Q: What chemical problem does this site pose?

A: The target is the outer membrane protein assembly factor BamD from Cytophagales, possibly just one domain of it. The site is largely helical and mixes aromatic rings with charged side chains, so a binder must cover greasy surface without leaving buried charges unpaired. Structures and outcomes here are computed, not measured, with each edit judged by its modelled interface.

Q: The target sequence is: MMALFISSCSNFKKIEKNEDWRVKYEAALNYYNKKDYYRAAILFEQIRPIVRGLPEGEKVEFYLAYCQYNERTYLLASNQFRVL

The starting nanobody, numbered sequentially, is: DVQLQESGGGSVQAGGSLTLSCTASGLISSIEFMGWYRQAPGKERELIATISDGGITTYKDSVQGRFIITRDNTGDNTKSTVTLQMNRLKPEDTAVYYCNTLIKETQDMTWGQGTRVTVSS

A model of the two together, with the target as the first chain:
């Protein structure tokens, strides 16, 4: 089914498979800036252990904390509407 | 550019409280996050509390419920002061505490000089 995905979802999977942490970092920032906190968090989590001790590691901690906050807030709101 | 000035460290007994202060000046509208890190002797520096430009706060589990980060832009649109109220302090909270900022446009981080906090048993 590889030919079914020529969308942005396909591009995200290519980024996830990339071993270059800088490529993932820049993509995570792009997703973050578009408020796609889900994809941003996935990429930031993947590079977190690699960039530990680098200047980028400190930035990742800030961005990831904010991504996780937004994900938690979204999930709580969805659950409340579903109960109603 | 953003300049940081920290204050408020010192020594207290376990169970006590301290308030750290960090004043950012200069291009403060460009700040995306302000936060507090700490580094205990022989350990890695760790992010413990953050506040976003929109006022969203986050905390590391080890300080959740004991530490409170707030931001106050009192009296001067060119300055932003962030405080860290530290309650129910434990000897494990002994560290050098650093204020820092993350700038939106450049992604540059600015660090304070650090302030020592010592909690005695």
């Amino acid at each position: 089914m590889m030919a079914l995905f020529i969308s942005s979802c396909s591009n995200f999977k290519k980024i996830e498979k990339n071993e270059d942490w800088r490529v993932k970092y820049e993509a995570a920032l792009n997703y973050y800036n578009k408020k796609d906190y889900y994809r941003a968090a996935i990429l930031f989590e993947q590079i977190r252990p690699i960039v530990r001790g680098l200047p980028e590691g400190e930035k990742v901690e800030f961005y990831l904390a904010y991504c996780q906050y937004n994900e938690r807030t979204y999930l709580l709101a969805s659950n409340q509407f579903r109960v109603l | 550019d953003v300049q940081l000035q920290e204050s408020g460290g010192g020594s207290v007994q376990a169970g006590g409280s301290l308030t750290l202060s960090c004043t950012a000046s200069g291009l403060i509208s460009s700040i995306e996050f302000m936060g507090w890190y700490r580094q205990a002797p022989g350990k890695e520096r760790e992010l413990i509390a953050t506040i976003s430009d929109g006022g969203i706060t986050t905390y590391k589990d080890s300080v959740q419920g004991r530490f409170i980060i707030t931001r106050d832009n009192t009296g001067d649109n060119t300055k932003s002061t962030v405080t860290l109220q530290m309650n129910r302090l434990k000897p494990e909270d002994t560290a050098v505490y650093y204020c820092n900022t993350l700038i939106k446009e450049t992604q540059d981080m600015t660090w304070g000089q650090g302030t020592r906090v010592t909690v005695s048993s």

It is the first reference and has no reliable pose. Does Ser52 to Thr, in the binder's CDR2 loop, reduce its predicted hold?

A: No, the predicted hold is about the same. The extra methyl group leaves the pose unsettled, and the reference stays.

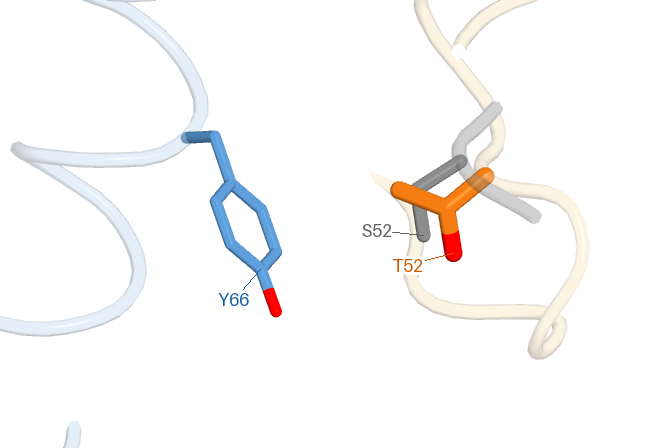
Ser52 to Thr near target Tyr66, with the old side chain gray, the new one orange and target residues blue. Each close-up shows one of several predicted models, with close polar atoms joined by dashes; the description keeps to bonds found in a majority of the models.

Q: Thr50 to Ala in CDR2, with Gln107 to Tyr in CDR3: keep or toss?

A: Toss; predicted binding worsens. Neither design docks convincingly, so contacts cannot explain why.

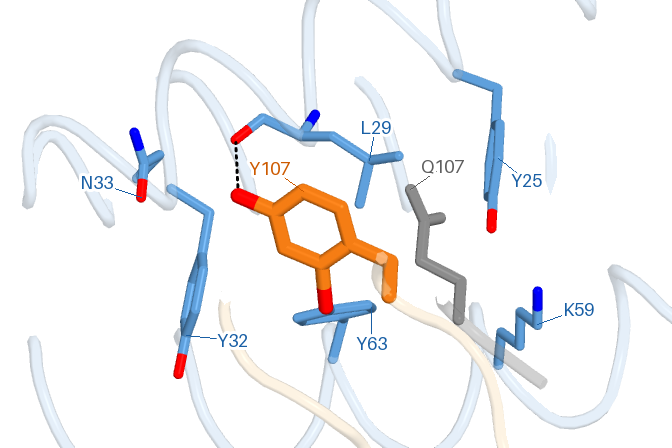
Gln107 to Tyr near target Leu29, Lys59 and Tyr63.

Q: Rank Phe33 to Asp in CDR1, plus Ser52 to Asn and Ile56 to Val in CDR2, against the reference.

A: The reference is predicted to bind more strongly. Trading a ring for a charge may cost hydrophobic surface, but the pose remains uncertain and no edit is isolated.

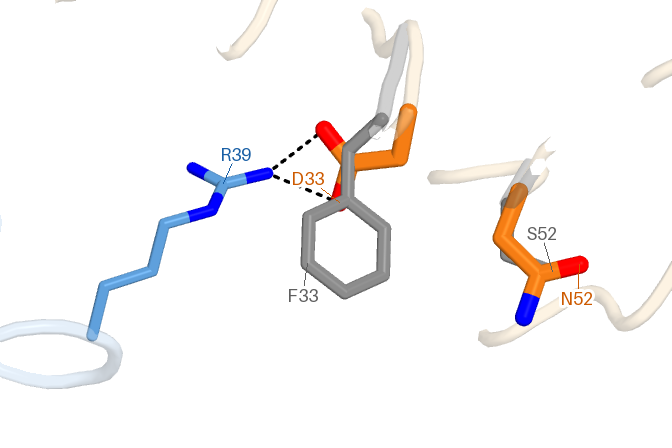
Phe33 to Asp and Ser52 to Asn, with the old binder laid onto the new pose and target Arg39 drawn.

Q: Which way does predicted affinity move with Glu32 to Asp in CDR1 and Thr50 to Val in CDR2?

A: Downward. One edit shortens an acid and the other removes a hydroxyl, but there is no dependable pose to interpret.

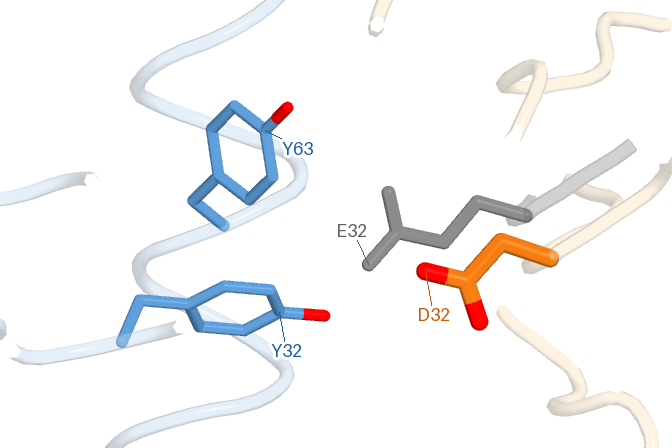
Glu32 to Asp near target Tyr32 and Tyr63.

Q: Do Asn100 to Phe and Gln107 to Val, both in CDR3, reduce the hold?

A: Yes, the computed hold is reduced. Replacing these two amides with hydrophobic groups does not settle the binder.

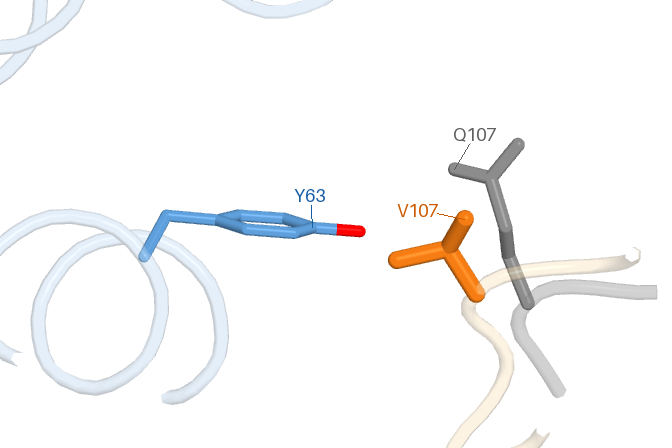
Gln107 to Val near target Tyr63, with the old binder laid onto the new pose.

Q: Gly35 to Ser, at the end of CDR1: keep or toss?

A: Toss; modelled binding worsens. With the placement still unresolved, the cause is unclear.

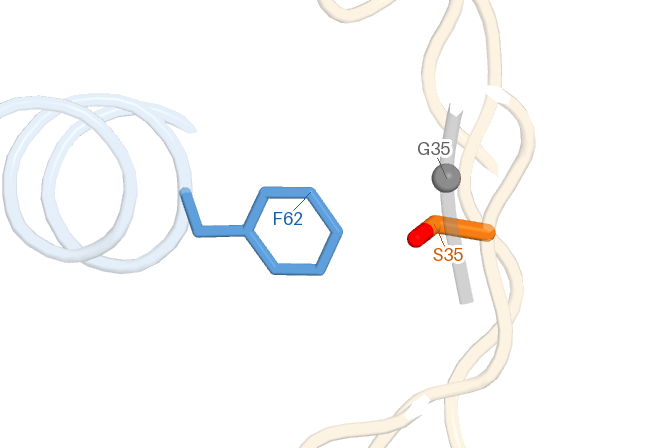
Gly35 to Ser near target Phe62.

Q: Rank Ile56 to Val and Thr57 to Leu in CDR2, plus Gln107 to Arg in CDR3, against the reference.

A: The mutant is predicted to bind far more strongly and becomes the reference, with a defined pose. Val56 rests against target Tyr66 and Tyr69, and Leu57 grazes Tyr69. Arg107 lies against target Leu29 and makes a backbone hydrogen bond with target Lys59. Nonpolar contacts from both loops may anchor the binder, though no edit can take the credit alone.

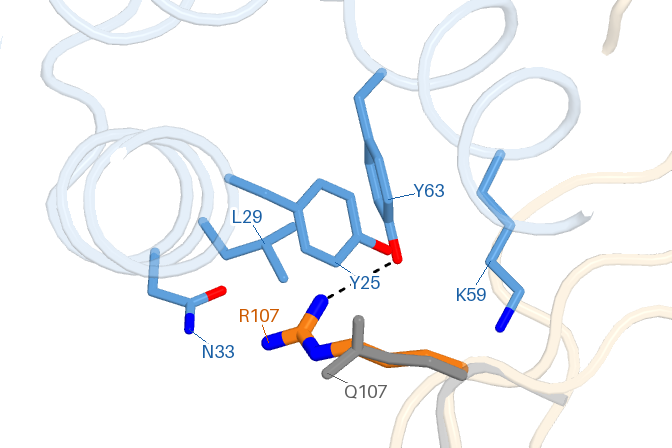
Gln107 to Arg near target Leu29, Lys59 and Tyr63.

Q: Ile28 in CDR1 has no lasting target contact, while Met109 in CDR3 lies against target Glu58, Lys59 and Phe62. Where does affinity go with Ile28 to Val and Met109 to Leu?

A: Upward, in the prediction, and both edits carry forward. Val28 still makes no lasting contact, Leu109 keeps the same partners, and binder Tyr37 gains contact with target Phe62. The less flexible leucine may fit more snugly, but the edits are not separated.

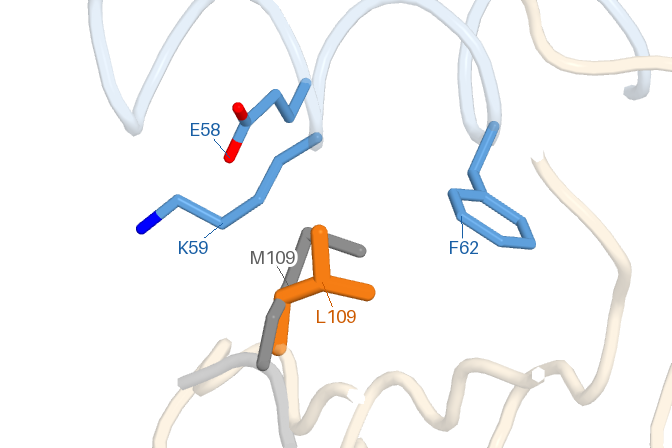
Met109 to Leu beside target Glu58, Lys59 and Phe62.

Q: Ile103 in CDR3 has no persistent partner on the target. Does Ile103 to Glu reduce the hold?

A: No, the predicted hold becomes firmer, making this the reference. Glu103 only brushes target Tyr63. Elsewhere, binder Trp111 gains a hydrogen bond to target Glu58, while binder Glu44 loses a packing contact with target Arg52. The benefit may be indirect, perhaps through a shift in the loop.

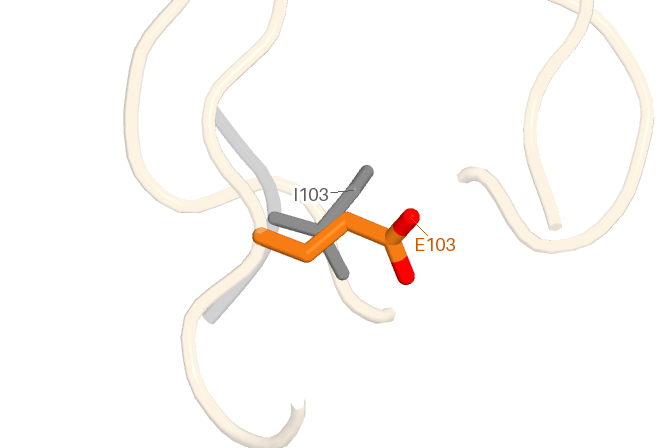
Ile103 to Glu, with no target residue close enough to draw.

Q: In CDR2, Val56 meets target Tyr66 and Tyr69, and Leu57 grazes Tyr69. In CDR3, Glu103 brushes target Tyr63. Val56 to Lys, Leu57 to Ile and Glu103 to Ser: keep or toss?

A: Toss; predicted binding worsens sharply. Lys56 and Ile57 retain those partners, and binder Thr58 reaches target Tyr69. Ser103 loses contact, and binder Trp111 loses its hydrogen bond to target Glu58. That lost bond, or a charge beside the tyrosine rings, could be responsible.

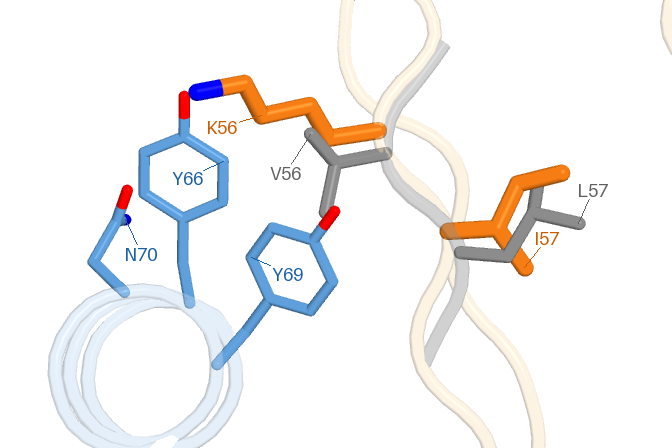
Val56 to Lys and Leu57 to Ile near target Tyr66, Tyr69 and Asn70.

Q: Met34 in CDR1 skims target Phe62, and Leu109 in CDR3 covers target Glu58, Lys59 and Phe62. Rank Met34 to Trp with Leu109 to Asn against the reference.

A: The reference is expected to bind more strongly. Trp34 still only skims Phe62. Asn109 trades leucine's packing for a hydrogen bond to Lys59, and binder Tyr37 loses packing against target Glu58 and Glu61. The bond probably fails to repay the lost nonpolar contact, although the bulky tryptophan may contribute.

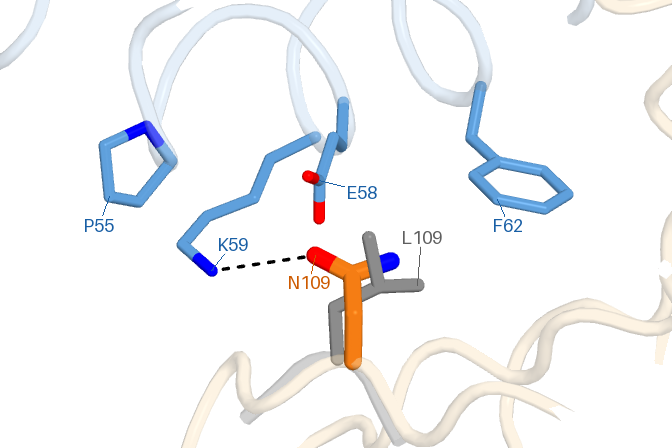
Leu109 to Asn beside target Glu58, Lys59 and Phe62.

Q: Gly35 in CDR1 lightly touches target Phe62, and Leu102 in CDR3 nestles against target Lys59, Phe62 and Tyr63. Which way does affinity move with Gly35 to Ser and Leu102 to Ile?

A: Steeply downward, as modelled, and the pose is no longer trustworthy. Either an added side chain or branching nearer the backbone could disturb the fit around Phe62.

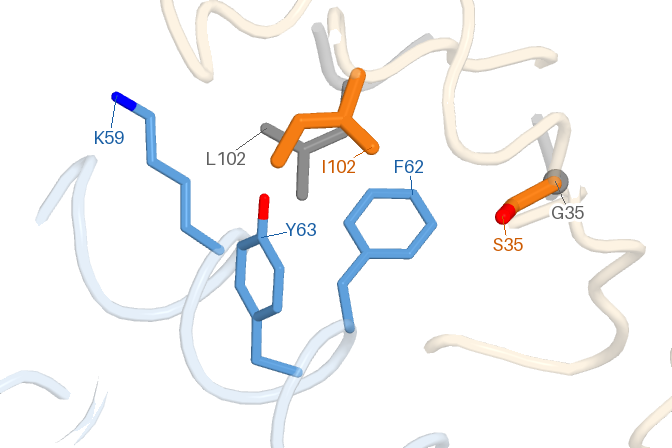
Leu102 to Ile and Gly35 to Ser near target Lys59, Phe62 and Tyr63.

Q: Ser52 in CDR2 sits against target Tyr66. Does Ser52 to Gly reduce the hold?

A: Yes, the predicted hold is greatly reduced. Gly52 has no steady contact, and new contacts from binder Glu44 to target Arg52 and binder Thr58 to target Tyr69 do not compensate. Serine probably fills a small space by the ring, and glycine may also loosen the loop.

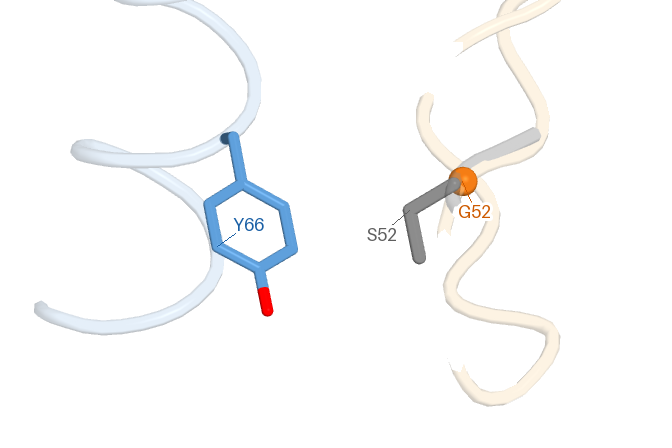
Ser52 to Gly beside target Tyr66.

Q: Gly35 to Ser alone, on the present reference, where that CDR1 glycine just reaches target Phe62: keep or toss?

A: Toss; computed binding is far worse, and the pose becomes uncertain. Even a small side chain may crowd Phe62. This edit could account for the earlier loss alongside Leu102 to Ile, leaving isoleucine's own effect unknown.

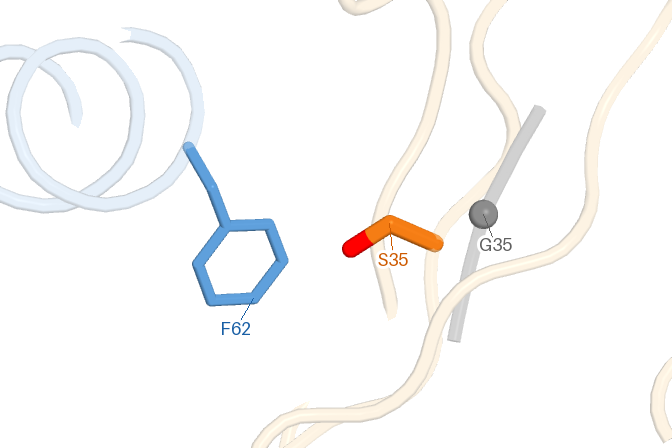
Gly35 to Ser beside target Phe62.

Q: Ser52 in CDR2 contacts target Tyr66, and Glu103 in CDR3 grazes target Tyr63. Rank Ser52 to Thr with Glu103 to Leu against the reference.

A: The reference is predicted to be stronger. Thr52 keeps Tyr66, but Leu103 has no steady partner, and binder Phe33 loses target Tyr32. Binder Glu44 and Thr58 again pick up target Arg52 and Tyr69, respectively. A greasy residue may suit position 103 poorly, as isoleucine also suggests. Threonine is not cleared, though, since its neutral result comes from a design without a settled pose.

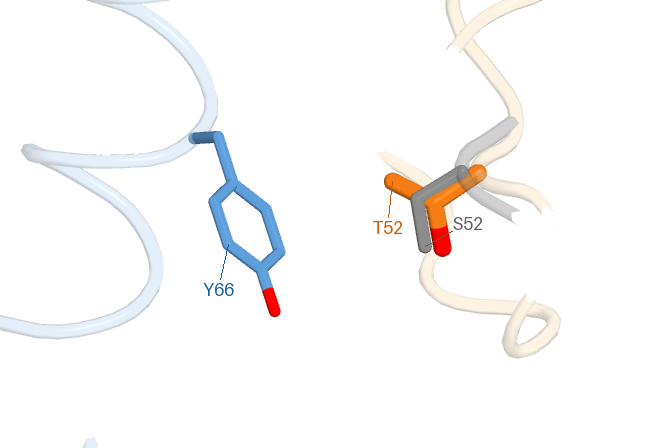
Ser52 to Thr beside target Tyr66.

Q: Phe33 in CDR1 contacts target Tyr32, Phe62, Tyr63 and Tyr66. Where does affinity go with Phe33 to Leu?

A: Far downward, in the prediction, with no credible pose left. Leucine is hydrophobic too, but probably lacks the broad, flat face needed to span this aromatic cluster.

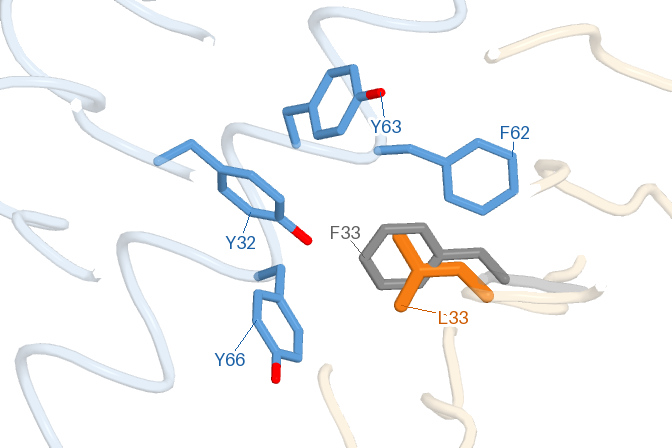
Phe33 to Leu among target Tyr32, Phe62, Tyr63 and Tyr66.

Q: Which design is best overall?

A: The one carrying Ile28 to Val, Ile56 to Val, Thr57 to Leu, Ile103 to Glu, Gln107 to Arg and Met109 to Leu. It has a confidently modelled interface and is predicted to bind far better than the start.

Its sequence is: DVQLQESGGGSVQAGGSLTLSCTASGLVSSIEFMGWYRQAPGKERELIATISDGGVLTYKDSVQGRFIITRDNTGDNTKSTVTLQMNRLKPEDTAVYYCNTLEKETRDLTWGQGTRVTVSS

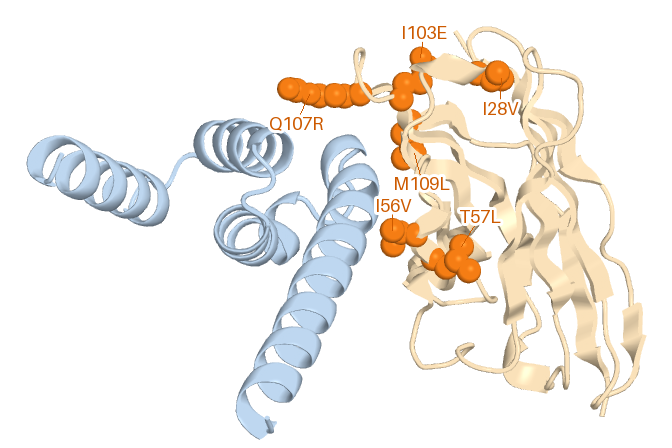
The whole final complex, with the target pale blue, the binder pale orange and side chains that differ from the start as orange spheres.

Q: What does this target want from a binder?

A: The predictions favor a close, largely hydrophobic fit around target Phe62, supplied by binder Phe33, Tyr37, Leu47, Thr50, Asn100, Leu102 and Leu109. Single edits support an aromatic ring at binder position 33, glycine at 35, a small side chain at 52 against target Tyr66, and glutamate over isoleucine at 103. Combined edits suggest valine at 56, arginine at 107 and leucine at 109.

Polar contacts, none tested alone, complete the modelled interface. Framework Glu44 and Arg45 form salt bridges with target Arg52 and Glu58, respectively. Binder Trp111 hydrogen-bonds to target Glu58, binder Tyr37 to that residue's backbone, and binder Glu32 to target Tyr32.

The predictions disfavor losing the binder's ring at 33, adding bulk at 35 or removing the side chain at 52. More tentatively, they disfavor lysine at 56 and a short polar residue at 109.